The target is a winged helix-turn-helix transcriptional regulator from Amycolatopsis: MYEQVAAHLEQRIRSGELPPNRPLPSEKGLSHEYGVSLGTSRHAVRLLSFRGLVKVIRSKGVYVMPLPGSGDGEQVTPETGCTCERQLP

The starting binder is a nanobody, numbered sequentially along its chain: QVQLVESGGGLVQPGGSLRLSCAASRSDFIFEISGWYRQAPGKERESVASHISEHTMEYADSVKGRFTISRDNAKNTVYLQMNSLKPEDTAVYYCTTYDEDELGNSWGQGTQVTVSS

This is the structural model for those sequences.
């Protein structure tokens, strides 16, 4: 079960629905969204972390990691030298 | 903070076989989600095989049918059986596992696998 939740979340990350450097939905929120137990949601997040798709930050939560050079067709650039792109937090 | 120690790498001819082992430094450590990655010179590190659960293993397309990941919980060891090796399998192979104390992956130092005639 948690493998299927993680696979669907990966698709959402790769499509840009869950954008990089933004919080992943909470484990409780994922449990409600997918109709699974809280434990299942936790295991799914651990699998995503193992795959490098999210990062767990102590005291802050879980954040979506940037994909290497691929995304939704928009570019995220460093703070310096930006010319014609959107900045994401 | 678990330390992972890989072994079993080496030089082998094309078509040959190797079995990689990954042992945890602590006897009380229990592997959960674990796997093998590899990195060839000049390339990004890539996933090779993952032991997701007792019933779910995942493999890179380039190794399906040739490599098998397994886990021996009694020996606290994860294995990668590599058969029908090809020159493109040449890389440093890393064992990795989710480490709850680190809130992320712990990695071994890597073991070199070289496939060349």
């Amino acid at each position: 079960m948690y493998e299927q939740v993680a696979a669907h979340l990966e698709q959402r990350i790769r499509s840009g629905e869950l954008p990089p450097n933004r919080p992943l939905p909470s484990e409780k929120g994922l449990s409600h969204e997918y109709g699974v137990s809280l434990g299942t949601s936790r295991h799914a997040v651990r699998l995503l972390s193992f795959r490098g798709l999210v990062k767990v930050i102590r005291s802050k939560g879980v954040y979506v990691m940037p994909l290497p050079g691929s995304g939704d067709g928009e570019q995220v650039t460093p703070e310096t030298g930006c010319t014609c792109e959107r900045q994401l937090p | 903070q678990v330390q992972l120690v890989e072994s079993g790498g080496g030089l082998v001819q094309p078509g040959g076989s190797l079995r990689l082992s990954c042992a945890a430094s602590r006897s009380d450590f229990i592997f959960e989600i674990s796997g093998w990655y590899r990195q060839a010179p000049g390339k990004e590190r890539e996933s090779v095989a993952s032991h997701i659960s007792e019933h779910t293993m995942e493999y890179a397309d380039s190794v399906k049918g040739r490599f098998t990941i397994s886990r021996d919980n009694a020996k606290n060891t994860v294995y990668l059986q590599m058969n029908s090796l090809k020159p493109e399998d040449t890389a440093v192979y890393y064992c990795t596992t989710y480490d709850e104390d680190e809130l992320g992956n712990s990695w071994g130092q890597g073991t070199q696998v070289t496939v060349s005639s």

Every structure and every judgement of binding here comes from computation rather than measurement.

## Mutant 1: I33D and T97V

Combining I33D in CDR1 with T97V in CDR3 is predicted to be deleterious. In the starting design, Ile33 rests against the target's Arg46, Leu47 and Phe50, while Thr97 only grazes Phe50. The mutant cannot be placed reliably on the target. A carboxylate probably suits this largely nonpolar helical patch poorly, although the two mutations are not separated.

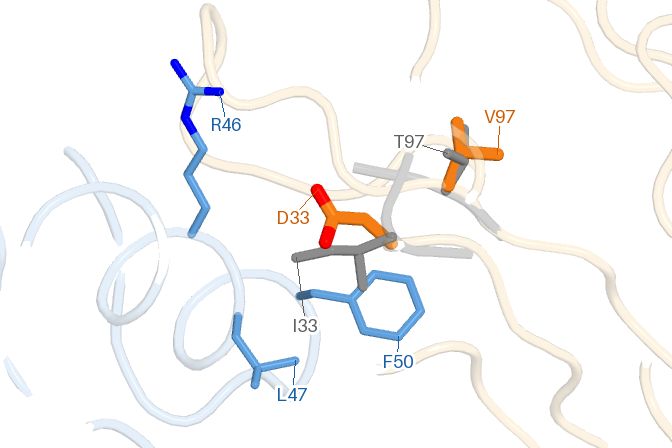
I33D and T97V overlaid on the earlier pose near Arg46, Leu47 and Phe50, with old side chains gray, new ones orange and target residues blue. Dashes in these pictures mark polar contacts in a single prediction; the text follows the consensus of the predictions, so the two can differ.

## Mutant 2: S34P

With S34P in CDR1, the modelled interface deteriorates. Ser34 makes only glancing contact with the target's Phe50, yet the mutant has no dependable pose. Proline restricts the backbone and removes its amide hydrogen, which may disturb the neighbouring Ile33.

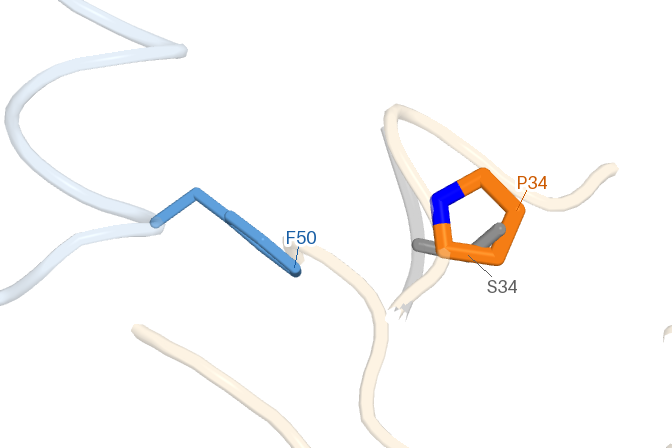
S34P overlaid on the earlier pose, near the target's Phe50.

## Mutant 3: I33L

I33L makes the modelled interaction stronger. Leucine covers the same target residues as isoleucine, Arg46, Leu47 and Phe50, but branches farther from the backbone and may fit them better. As the binder moves, its Ile52 and Tyr98 reach Phe50, and Asp101 gains a backbone hydrogen bond to the target's Arg58. In exchange, Glu32 loses its salt bridge to Arg46, Ile52 its backbone hydrogen bond to Tyr2, and Tyr98 its contact with Ser49. This mutant becomes the current lead.

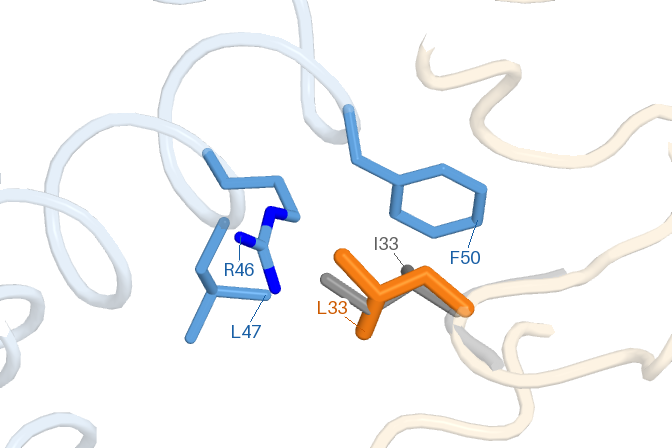
I33L beside the target's Arg46, Leu47 and Phe50, with the old binder overlaid on the new pose.

## Mutant 4: L33G

Predicted binding is much weaker after L33G. Glycine offers no side chain to the target's Arg46, Leu47 and Phe50, and no convincing complex emerges. Lost hydrophobic contact and a looser backbone could both contribute.

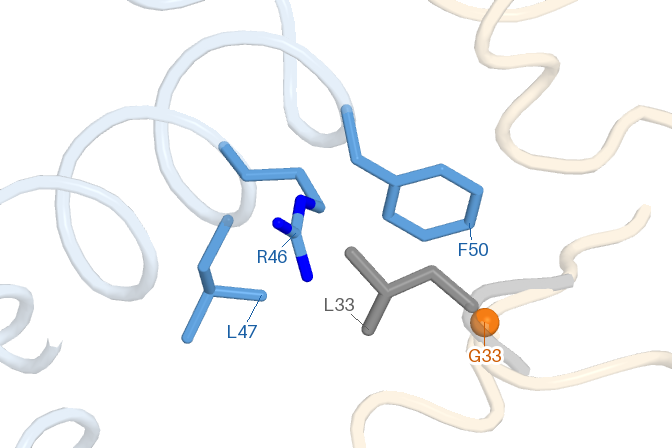
L33G overlaid on the earlier pose, facing the target's Arg46, Leu47 and Phe50.

## Mutant 5: L33A and S53A

When L33A is paired with S53A in CDR2, the modelled interface deteriorates sharply. Alanine is probably too short to replace Leu33 against the target's Arg46, Leu47 and Phe50, and it lacks the hydroxyl that bonds Ser53 to the target's Glu3. The pose becomes uncertain, and either loss could be responsible.

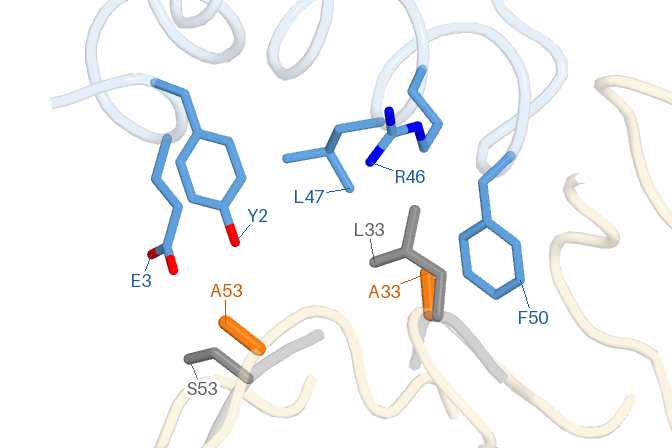
L33A and S53A overlaid on the earlier pose, with the target's Tyr2, Glu3, Arg46, Leu47 and Phe50.

## Mutant 6: S50V

S50V, in CDR2, weakens the modelled interaction. The binder's Ser50 hardly meets the target's Phe50, whereas valine sits against it. However, the binder shifts, pulling Ile52 off that ring and breaking Asp101's backbone hydrogen bond to the target's Arg58. The new contact seems to cost more than it brings.

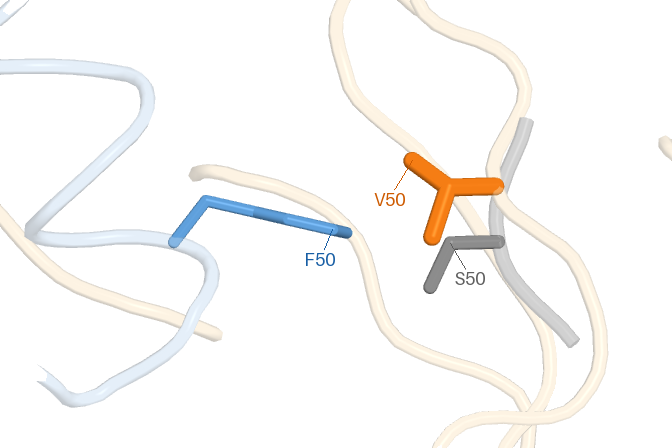
The binder's S50V beside the target's Phe50.

## Mutant 7: I52K and Y98K

Together, I52K in CDR2 and Y98K in CDR3 are predicted to be strongly deleterious. In the current lead, Ile52 lies against the target's Leu47 and Phe50, and Tyr98 against Arg46 and Phe50. The mutant finds no reliable placement. Lysines plausibly replace this packing poorly and bring positive charge near Arg46, but their separate effects are unknown.

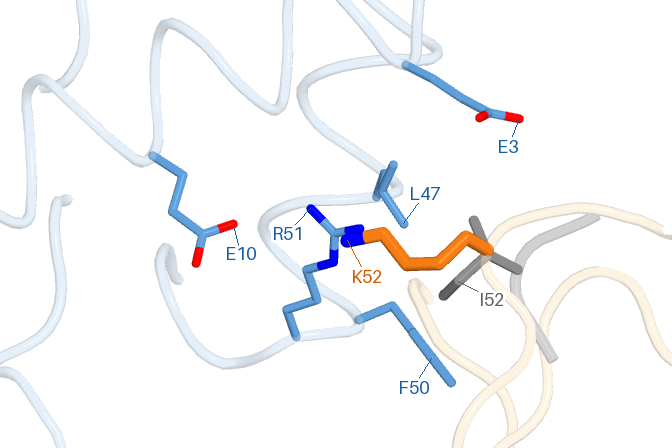
I52K overlaid on the earlier pose, among the target's Glu3, Glu10, Leu47, Phe50 and Arg51.

## Mutant 8: L33W

L33W leaves predicted binding far weaker. Leucine's contacts with the target's Arg46, Leu47 and Phe50 give way to a complex too uncertain to interpret. Tryptophan is hydrophobic but probably too bulky. Given the results with smaller residues, the site appears to need a medium-sized aliphatic side chain.

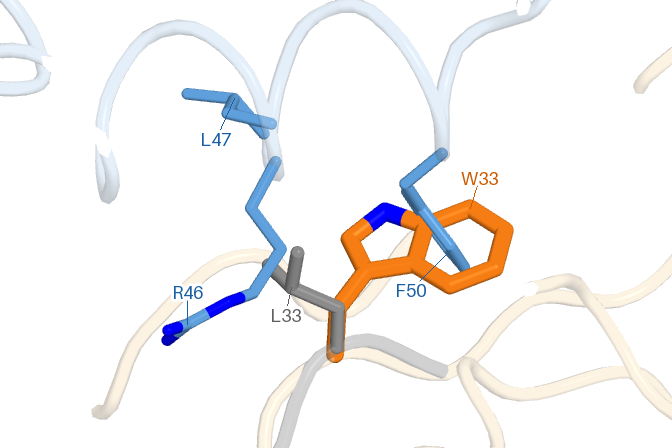
L33W overlaid on the earlier pose, next to the target's Arg46, Leu47 and Phe50.

## Mutant 9: S34V and E100D

S34V with E100D in CDR3 is predicted to be neutral. Val34, like serine, only brushes the target's Phe50, and Asp100 keeps the salt bridge to Arg46 despite being shorter than glutamate. The pose adjusts and the binder's Tyr98 regains the target's Ser49. Charge may matter more than length at position 100. Neither mutation is kept.

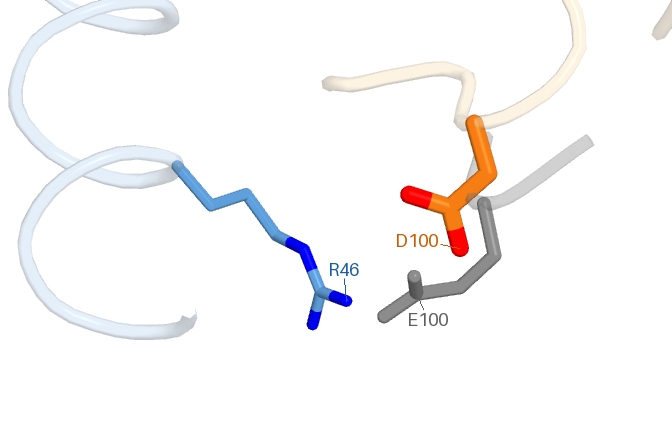
E100D beside the target's Arg46.

## Mutant 10: S34Y and I52V

The modelled interface is essentially unchanged by S34Y and I52V. Even a large tyrosine at position 34 scarcely reaches the target's Phe50. The shorter Val52 gives up Phe50 but retains Leu47, suggesting that Leu47 is its more important partner. The current lead stands.

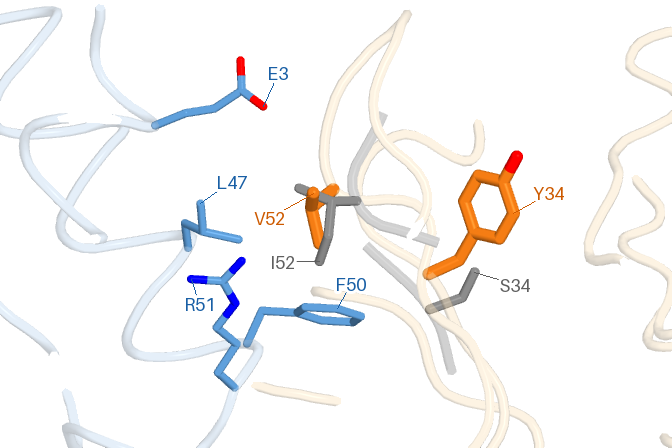
I52V and S34Y with the target's Glu3, Leu47, Phe50 and Arg51.

## Mutant 11: S34A and S53Y

With S34A and S53Y, the modelled interface improves greatly. Ala34 remains marginal to the target's Phe50. Tyr53 trades serine's hydrogen bond to the target's Glu3 for packing against Tyr2 and His43, plus a hydrogen bond to the His43 backbone. In the shifted pose, the binder's Glu32 recovers its salt bridge to Arg46, while Ile52 and Tyr98 leave Phe50. Tyrosine's ring and reach are the likelier source of the gain, though neither mutation is tested alone. Both enter the current lead.

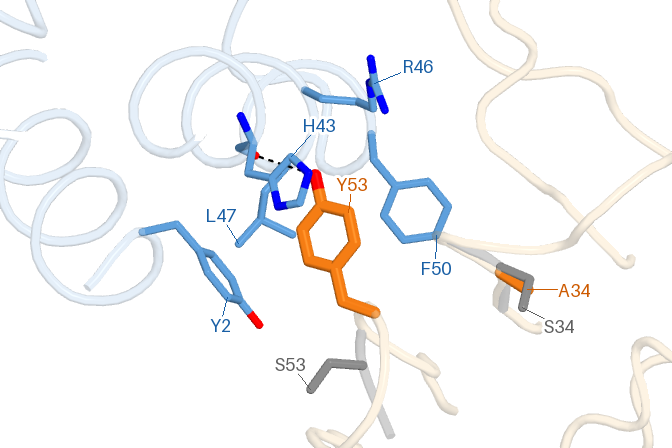
S53Y and S34A near the target's Tyr2, His43, Arg46, Leu47 and Phe50, with the old binder overlaid on the new pose.

## Mutant 12: T96V

T96V, in CDR3, leaves predicted binding about the same. Threonine and valine have similar shapes, and both lean on the target's Phe50, although the pose moves. The hydroxyl therefore seems dispensable, but removing it brings no advantage, and Thr96 stays.

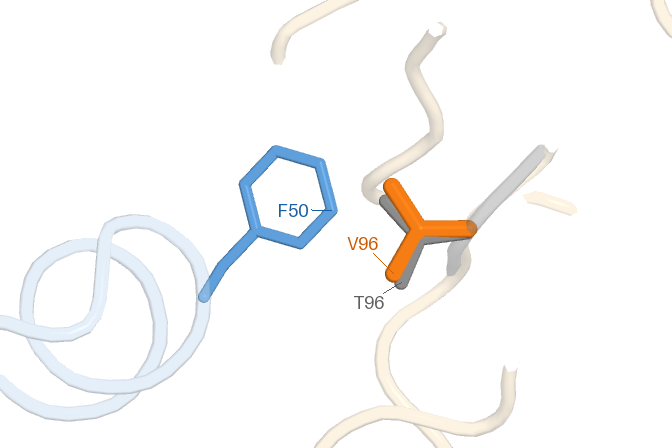
T96V against the target's Phe50, with the old binder overlaid on the new pose.

## Mutant 13: Y53R

The modelled interaction gets much weaker with Y53R. Arginine lies along the target's Glu3 and forms a salt bridge with it, and the binder's Tyr98 returns to Phe50 as the pose shifts. Tyrosine's contacts with the target's Tyr2 and His43 are gone, however. An exposed charge pair apparently cannot replace that aromatic packing and backbone hydrogen bond.

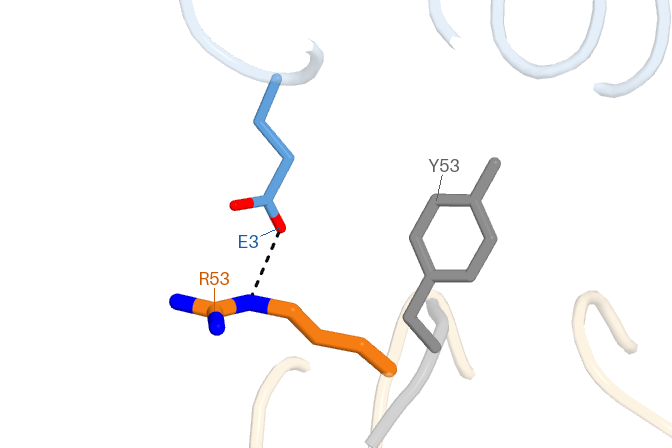
Y53R beside the target's Glu3, with the old binder overlaid on the new pose.

## Mutant 14: Y98W and E102Y

The CDR3 pair Y98W and E102Y is predicted to be beneficial. The pose shifts, but Trp98 meets the same target residues as tyrosine, Arg46 and Ser49, and position 102 has no persistent contact before or after. The larger indole might cover Arg46 better, or Tyr102 might influence the loop, but the contacts do not settle the cause. Both mutations are carried forward.

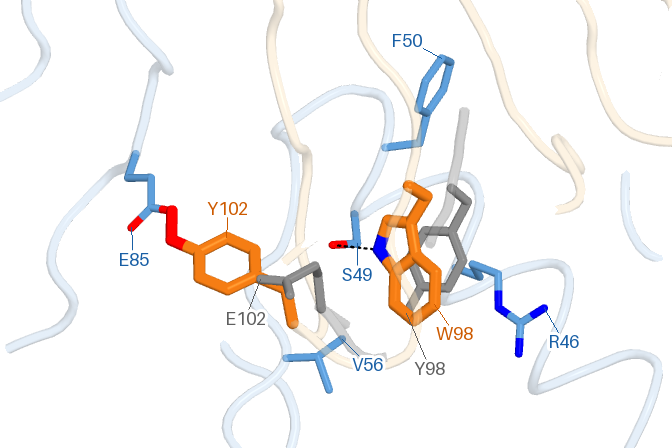
Y98W and E102Y with the target's Arg46, Ser49, Phe50, Val56 and Glu85.

## Mutant 15: L33G and A34L

L33G combined with A34L makes predicted binding much weaker. Leu33 no longer covers the target's Arg46, Leu47 and Phe50, and the mutant lacks a credible pose. Placing leucine next door, where alanine only skims Phe50, does not compensate. L33G was already damaging alone, so little can be concluded about A34L.

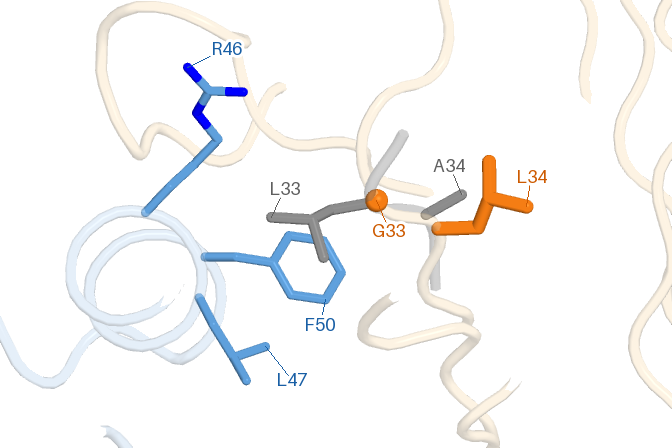
L33G and A34L overlaid on the earlier pose, near the target's Arg46, Leu47 and Phe50.

## Mutant 16: T97R and L103F

Introducing T97R and L103F into CDR3 causes the modelled interface to deteriorate markedly. Arg97 stays at the fringe of the target's Phe50, and Phe103 takes over leucine's contacts with the target's Val56 and Arg58. The binder moves, and its Ile52 loses a contact with the target's Tyr2 that is present in the current lead. These modest changes do not explain so large a decline.

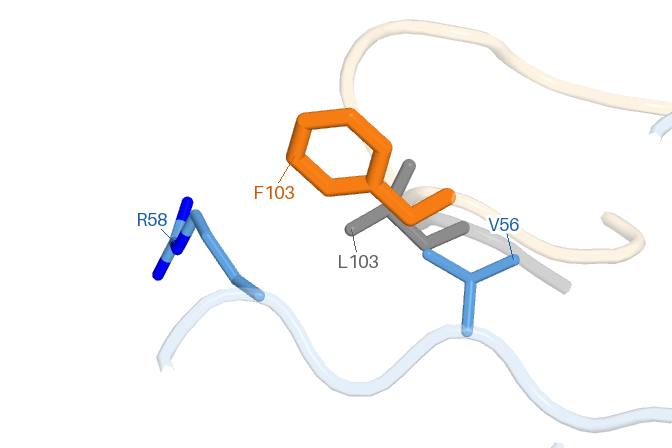
L103F beside the target's Val56 and Arg58.

## Mutant 17: S50A and N105Y

S50A plus N105Y in CDR3 is predicted to be highly deleterious. Asn105 rests on the target's Phe50 and hydrogen-bonds to its backbone. Tyr105 keeps both interactions, adds hydrogen bonds to Ser49 and the Arg46 backbone, and lies against Ser49, Pro78 and Glu79. The binder's Ala50 now presses on Phe50, its Tyr37 reaches the target's Thr77 and Pro78, and its Tyr102 reaches Arg58.

Meanwhile, the shifted binder parts Ile52 from the target's Tyr2, Thr96 from Phe50, and Trp98 from Ser49. Those losses may outweigh the additions, though neither mutation can be singled out. More contacts need not mean stronger predicted binding.

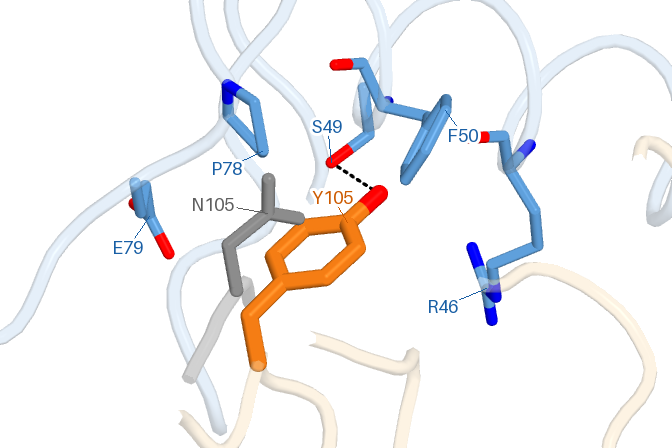
N105Y among the target's Arg46, Ser49, Phe50, Pro78 and Glu79.

## Mutant 18: I52P

After I52P, the modelled interaction is far weaker. Ile52 nestles against the target's Tyr2 and Leu47, whereas the proline mutant has no trustworthy pose. Since the smaller valine was tolerated in an earlier background, the likelier problem is proline's constraint on CDR2, directly beside Tyr53.

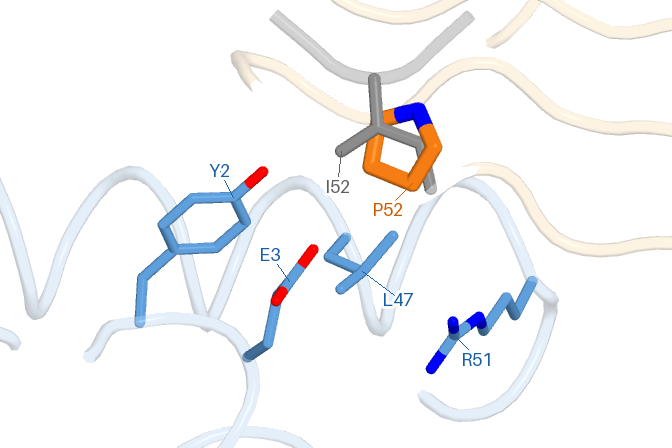
I52P overlaid on the earlier pose, with the target's Tyr2, Glu3, Leu47 and Arg51.

## The final design and the target's preferences

The best design overall is mutant 14, which carries I33L, S34A, S53Y, Y98W and E102Y. Its interface is modelled with confidence, and its predicted binding is much stronger than that of the starting nanobody.

Final sequence: QVQLVESGGGLVQPGGSLRLSCAASRSDFIFELAGWYRQAPGKERESVASHIYEHTMEYADSVKGRFTISRDNAKNTVYLQMNSLKPEDTAVYYCTTWDEDYLGNSWGQGTQVTVSS

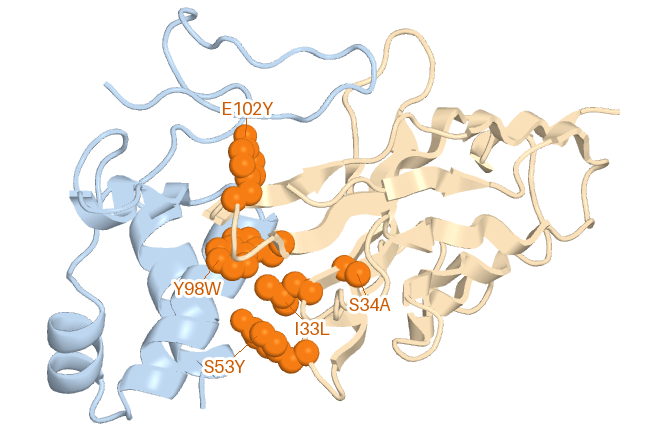
The whole final complex, with the target pale blue, the binder pale orange and side chains that differ from the start as orange spheres.

The predictions favor a closely fitted cover for the target helix bearing Arg46, Leu47 and Phe50. Binder position 33 needs a medium aliphatic side chain, preferably leucine, and position 52 suits isoleucine or valine against Leu47. Tyrosine is favored at 53, where it reaches the target's Tyr2 and His43. Position 98 accommodates an aromatic ring against Arg46 and Ser49, and threonine or valine serves at 96 against Phe50.

Around this core, the favored design pairs the binder's Glu32 and Glu100 with the target's Arg46, and its Glu58 with Arg51. It also keeps the binder's Thr56 bonded to Glu3, Asp101 bonded to Arg58, Leu103 against Val56 and Arg58, and Asn105 at Phe50, although none of these is tested alone.

The predictions argue against tiny or bulky residues at binder position 33, proline at 34 or 52, valine at 50 and arginine at 53. Paired mutations also cast doubt on placing charge at 33, 52 or 98. Above all, they favor preserving the central fit over adding contacts that displace it.